User: The target is reactive intermediate imine deaminase A homolog: SQAVLVDRTMYISGQLGMDPASGELVAGGAKEQAKQVTDDLTVIIHELFVTVVKTTVLMADMKDFNDINEIYKQFFKCNFPARAAYQVAALPKGARVEIEAIAIKGPLQDASA

The starting nanobody, numbered sequentially along its chain, is: EVQLQASGGGFVQPGGSLRLSCAASGATSELYIIGWFRQAPGKEREFVSAILVGRRTRHYYADSVKGRFTISRDNSKNTVYLQMNSLRAEDTATYYCAWGDFLLSSAGYQYWGQGTQVTVSS

All structures and outcomes here are computed predictions, untested by experiment.

What does swapping the binder's Arg56 to Thr do?

Expert: It is predicted to be beneficial, making this mutant the current lead. In CDR2, Arg56 forms a salt bridge and a backbone hydrogen bond with the target's Glu47. Threonine keeps the backbone bond and replaces the bridge with a hydrogen bond, while binder Arg55 gains one to target His46. A short polar side chain apparently suffices here.

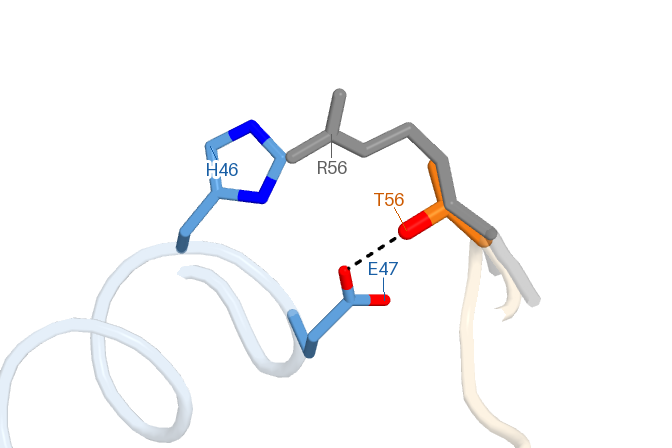
Arg56 to Thr beside target His46 and Glu47, with the old side chain gray, the new one orange and target residues blue. Dashes in these pictures mark polar contacts in a single prediction; the text counts only contacts that most of the models share.

User: What about Leu52 to Lys with Leu104 to Glu?

Expert: This mutant falls far behind in the prediction, with no reliable binding mode. Leu52 in CDR2 only grazes target Val43, and Leu104 in CDR3 rests against target Ser1 and Gln2. Both swaps put charge in place of a hydrophobic group, and either could be responsible.

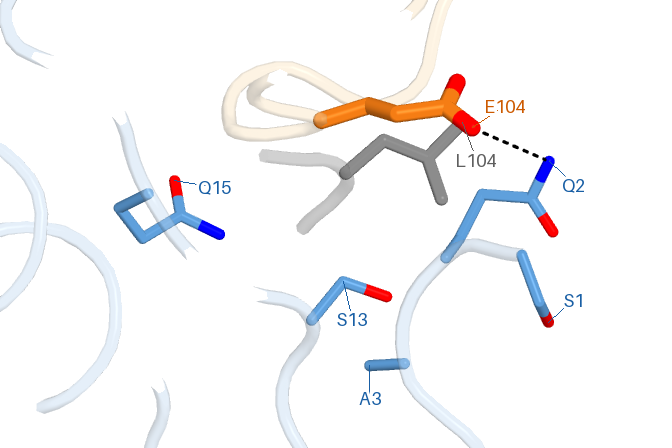
Leu104 to Glu, with target Ser1, Gln2, Ala3, Ser13 and Gln15.

User: And Asp101 to Asn?

Expert: It is predicted to be strongly deleterious, leaving the complex poorly defined. Asp101 has no persistent contact with the target, so the contacts offer no explanation. Its charge may help shape CDR3.

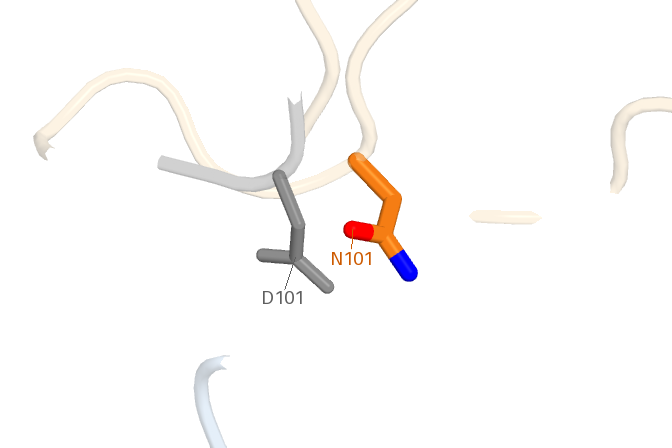
Asp101 to Asn, with no target residue near enough to draw.

User: How do Thr56 to Arg and Phe102 to Val fare together?

Expert: They come out far behind, and the prediction settles on no clear placement. Restoring Arg56, opposite target Glu47, makes this simply the starting design with Val102, which implicates that CDR3 swap. Phe102 lies against target Pro20, Asp40, Val43 and Ile44, and valine is probably too small to span that largely nonpolar patch.

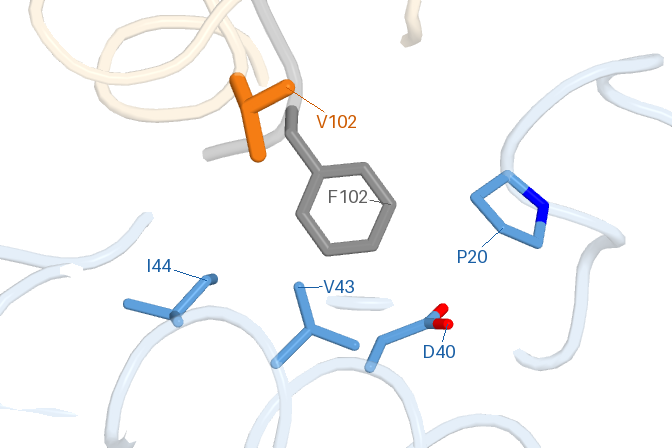
Phe102 to Val, with target Pro20, Asp40, Val43 and Ile44.

User: What happens with Leu104 to Glu alone?

Expert: The predicted effect is severely deleterious, with no dependable docking. This swap can therefore account for the earlier double mutant's result without Lys52. A carboxylate may be poorly accommodated where leucine meets target Ser1 and Gln2, or it may disturb CDR3.

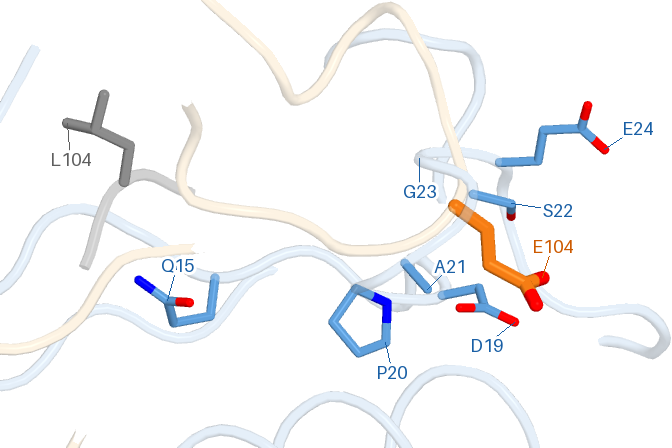
Leu104 to Glu laid onto the earlier design's pose, with target Gln15 and Asp19 through Glu24.

User: What about Leu103 to Thr plus Tyr109 to Phe?

Expert: That CDR3 pair lands far behind in the prediction, without a trustworthy complex. Leu103 nestles against target Ala3, Ile44 and Leu48, and its backbone hydrogen-bonds to target Gln15. Tyr109 touches target Ala21 and hydrogen-bonds to its backbone. Threonine offers less nonpolar surface and phenylalanine lacks the hydroxyl, so either loss could matter.

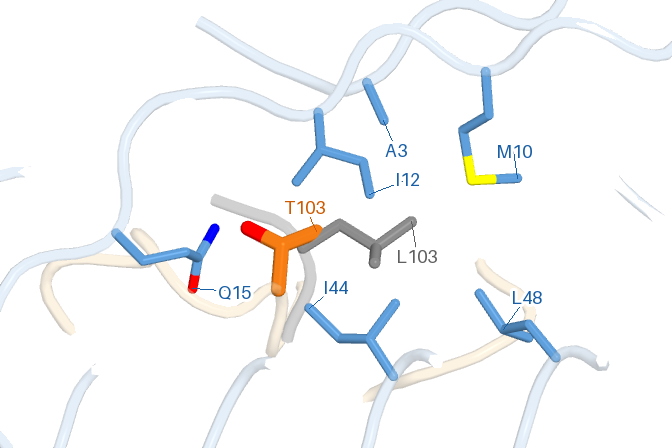
Leu103 to Thr laid onto the earlier design's pose, with target Ala3, Gln15, Ile44 and Leu48.

User: And Arg55 to Asn?

Expert: It is predicted to be neutral, so the current lead keeps Arg55. This CDR2 swap gives up hydrogen bonds to target His46, and binder Glu30 loses contact with target Leu48. Asparagine still bonds through its backbone to target Glu47 and leans on both that residue and Phe49, which seems to be enough.

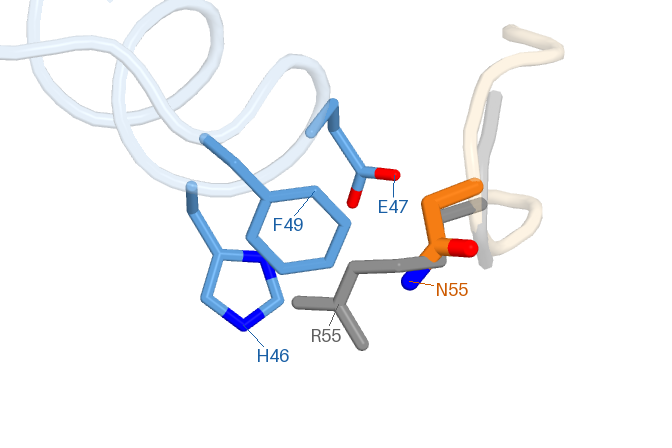
Arg55 to Asn, with target His46, Glu47 and Phe49.

User: How does Leu52 to Glu with Arg58 to Leu do?

Expert: The prediction puts it far behind and finds no convincing arrangement. In CDR2, Leu52 skims target Val43, while Arg58 contacts Val43 and forms a salt bridge with target Glu47. Removing that positive charge while adding a negative one plausibly clashes with the acidic surface, though the two effects cannot be separated.

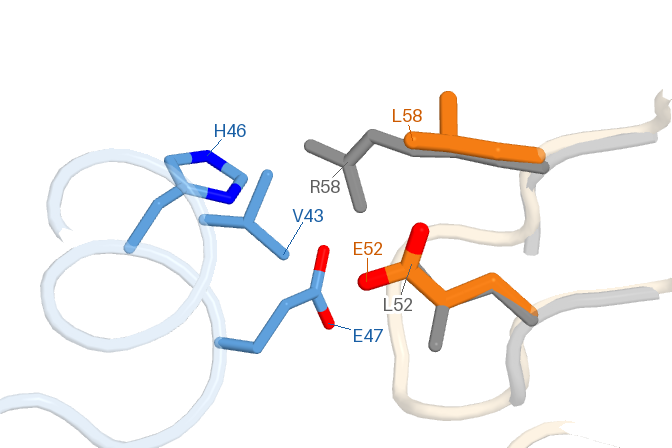
Arg58 to Leu and Leu52 to Glu laid onto the earlier design's pose, with target Val43, His46 and Glu47.

User: What does Leu31 to Lys do?

Expert: It is predicted to be highly deleterious, and the binder's position becomes uncertain. Leu31 in CDR1 sits against target Ile44 and Glu47. Lysine could in principle pair with the glutamate, but covering the hydrophobic Ile44 appears to matter more.

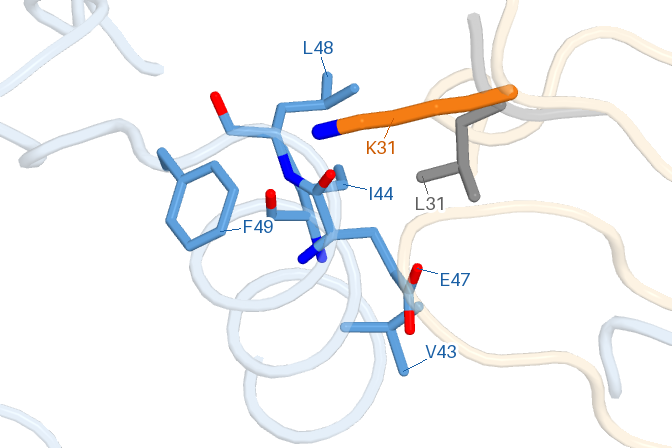
Leu31 to Lys laid onto the earlier design's pose, with target Ile44, Glu47 and Leu48.

User: What about Gly100 to Arg with Leu104 to Asn?

Expert: This mutant comes out ahead in the prediction and becomes the current lead. In CDR3, Gly100 makes no lasting contact, whereas arginine hydrogen-bonds to the backbone of target Pro20. Binder Tyr60 gains contact with that proline as Phe102 loses it. Asn104 gives up leucine's contacts with target Ser1 and Gln2 and just brushes Ser13. The new hydrogen bond may help, but neither swap is isolated.

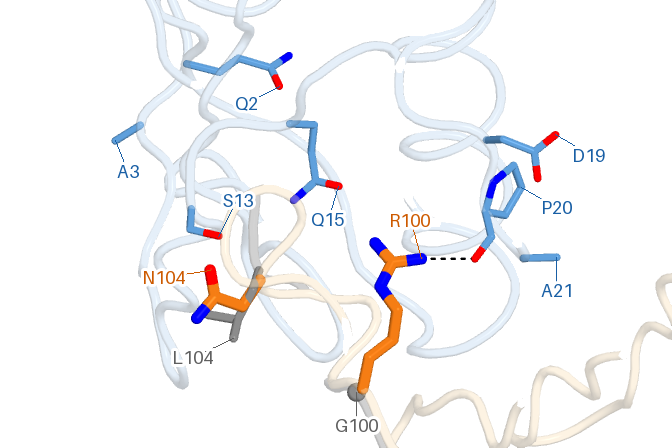
Gly100 to Arg and Leu104 to Asn, with target Gln2, Ser13, Gln15 and Pro20.

User: And Ile33 to Val with Ser106 to Ala?

Expert: Together they are predicted to be beneficial, and both join the current lead. Val33 in CDR1 touches target Pro20 more lightly than isoleucine, while binder Arg100 and Phe102 gain contact with it. In CDR3, Ser106 only skirts target Leu16, Pro92 and Lys93, but alanine settles against Leu16. Extra room around the proline, a better nonpolar match to the leucine, or both could explain the gain.

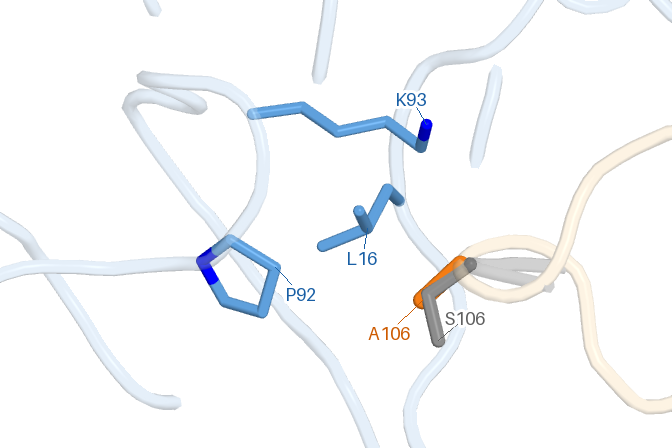
Ser106 to Ala, with target Leu16, Pro92 and Lys93.

User: How about Thr56 to Ser and Ser105 to Thr?

Expert: The predicted effect is neutral, and neither is kept. Ser56 preserves the hydrogen bonds to target Glu47. Thr105 in CDR3 still bonds to the backbone of target Leu16, trading contact with Gln15 for Leu16 and Met18. Binder Phe102 loses touch with target Pro20, and binder Leu103 with target Leu48, so gains and losses may cancel.

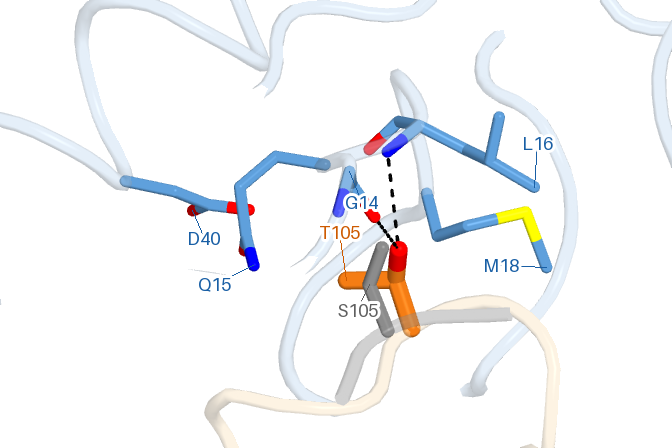
Ser105 to Thr, with target Gln15, Leu16 and Met18.

User: What does Leu52 to Gln do?

Expert: It comes out level in the prediction, leaving the current lead unchanged. Leucine grazes target Val43, and glutamine grazes both Val43 and Pro20, while binder Phe102 loses its Pro20 contact. This peripheral position seems to tolerate an uncharged polar group.

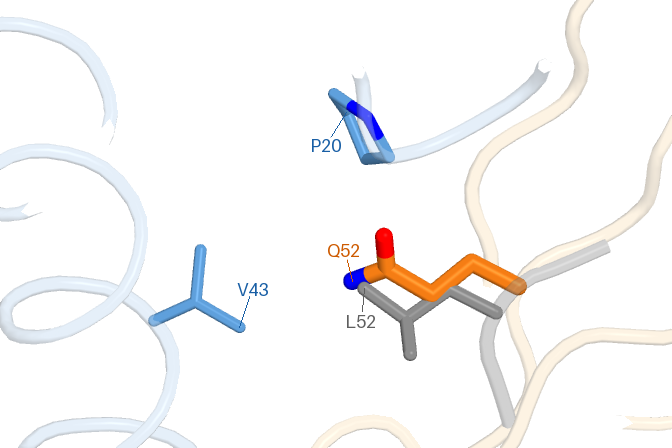
Leu52 to Gln, with target Pro20 and Val43.

User: And Arg100 to Gly with Leu103 to Gly?

Expert: They are predicted to be very deleterious, with no credible complex. Arg100 touches and hydrogen-bonds to target Pro20. Leu103 covers target Ile44 and Leu48, and its backbone bonds to target Ser13 and Gln15. Earlier designs dock with Gly100, making the lost leucine the likelier cause, though two glycines may also loosen CDR3.

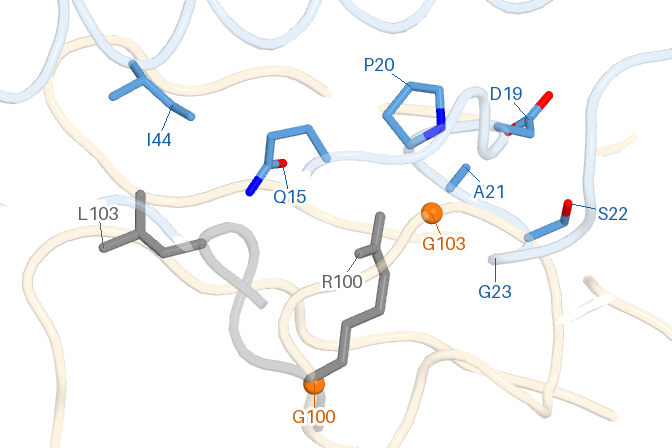
Leu103 to Gly and Arg100 to Gly laid onto the earlier design's pose, with target Gln15, Pro20 and Ile44.

User: What about Arg55 to Tyr with Ser105 to Leu?

Expert: This mutant comes out behind in the prediction. Tyr55 keeps the contacts with target Glu47 and Phe49 but drops the bond to the His46 backbone. Leu105 meets target Asp40 instead of Gln15 and loses serine's bond to the target's Leu16 backbone. Binder Arg100 also rests less closely on target Pro20. Since Asn55 manages without His46, the missing hydroxyl at 105 is a plausible, unproven cause.

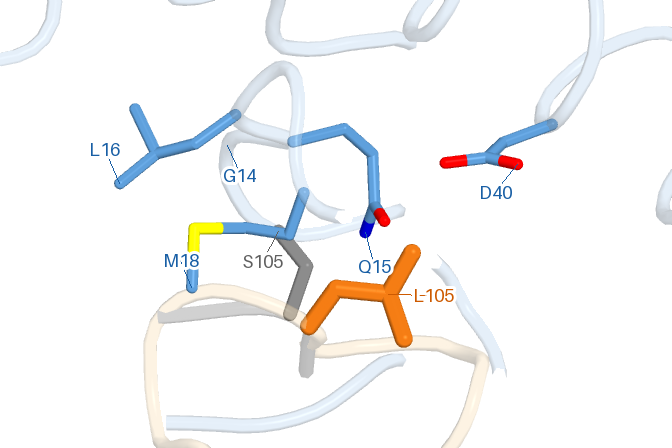
Ser105 to Leu, with target Gln15, Leu16 and Asp40.

User: And Gly54 to Ser with Asn104 to Ser?

Expert: The pair is predicted to be strongly deleterious. Ser54 in CDR2 presses more closely on target Glu47 than glycine does, and position 104 shifts its faint contacts from target Ser13 and Gln15 to Gln2. Binder Arg55 gains a salt bridge to target Glu47, and binder Ala107 reaches target Lys93. However, binder Phe102 loses target Pro20, and binder Ser105 loses its bond to target Leu16. These shifts do not clearly explain so large a drop.

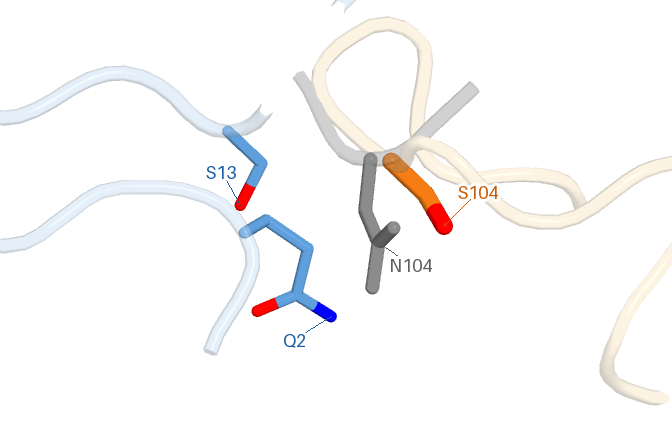
Asn104 to Ser, with target Gln2 and Ser13.

User: Which design is best overall, and what does this target want?

Expert: The best carries Ile33 to Val, Arg56 to Thr, Gly100 to Arg, Leu104 to Asn and Ser106 to Ala. It comes out far ahead of the start, with a confidently predicted interface: EVQLQASGGGFVQPGGSLRLSCAASGATSELYVIGWFRQAPGKEREFVSAILVGRTTRHYYADSVKGRFTISRDNSKNTVYLQMNSLRAEDTATYYCAWRDFLNSAAGYQYWGQGTQVTVSS

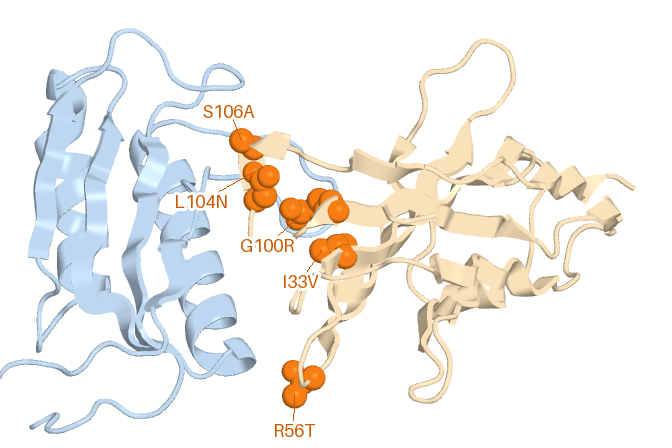
The whole final complex, with the target pale blue, the binder pale orange and side chains differing from the start as orange spheres.

The predictions favor substantial hydrophobic side chains at binder positions 31, 102 and 103, covering the target's helical Val43, Ile44 and Leu48. Beside that patch, they favor a short hydroxyl side chain at binder position 56 for target Glu47, with binder Arg58 retained and binder Glu30 paired with target Lys105.

At the target's Pro20 and Ala21 loop, the best model uses hydrogen bonds from binder Arg100 and Tyr109, supported by framework Phe47, Ala50 and Tyr60. Target Leu16 appears to suit serine or threonine at binder position 105 and alanine at 106. Binder positions 52 and 55 accept some uncharged polar replacements.

The predictions argue against shrinking the binder's hydrophobic anchors, putting lysine at 31 or glutamate at 104, and replacing Asp101 with asparagine, even though that residue makes no steady contact with the target.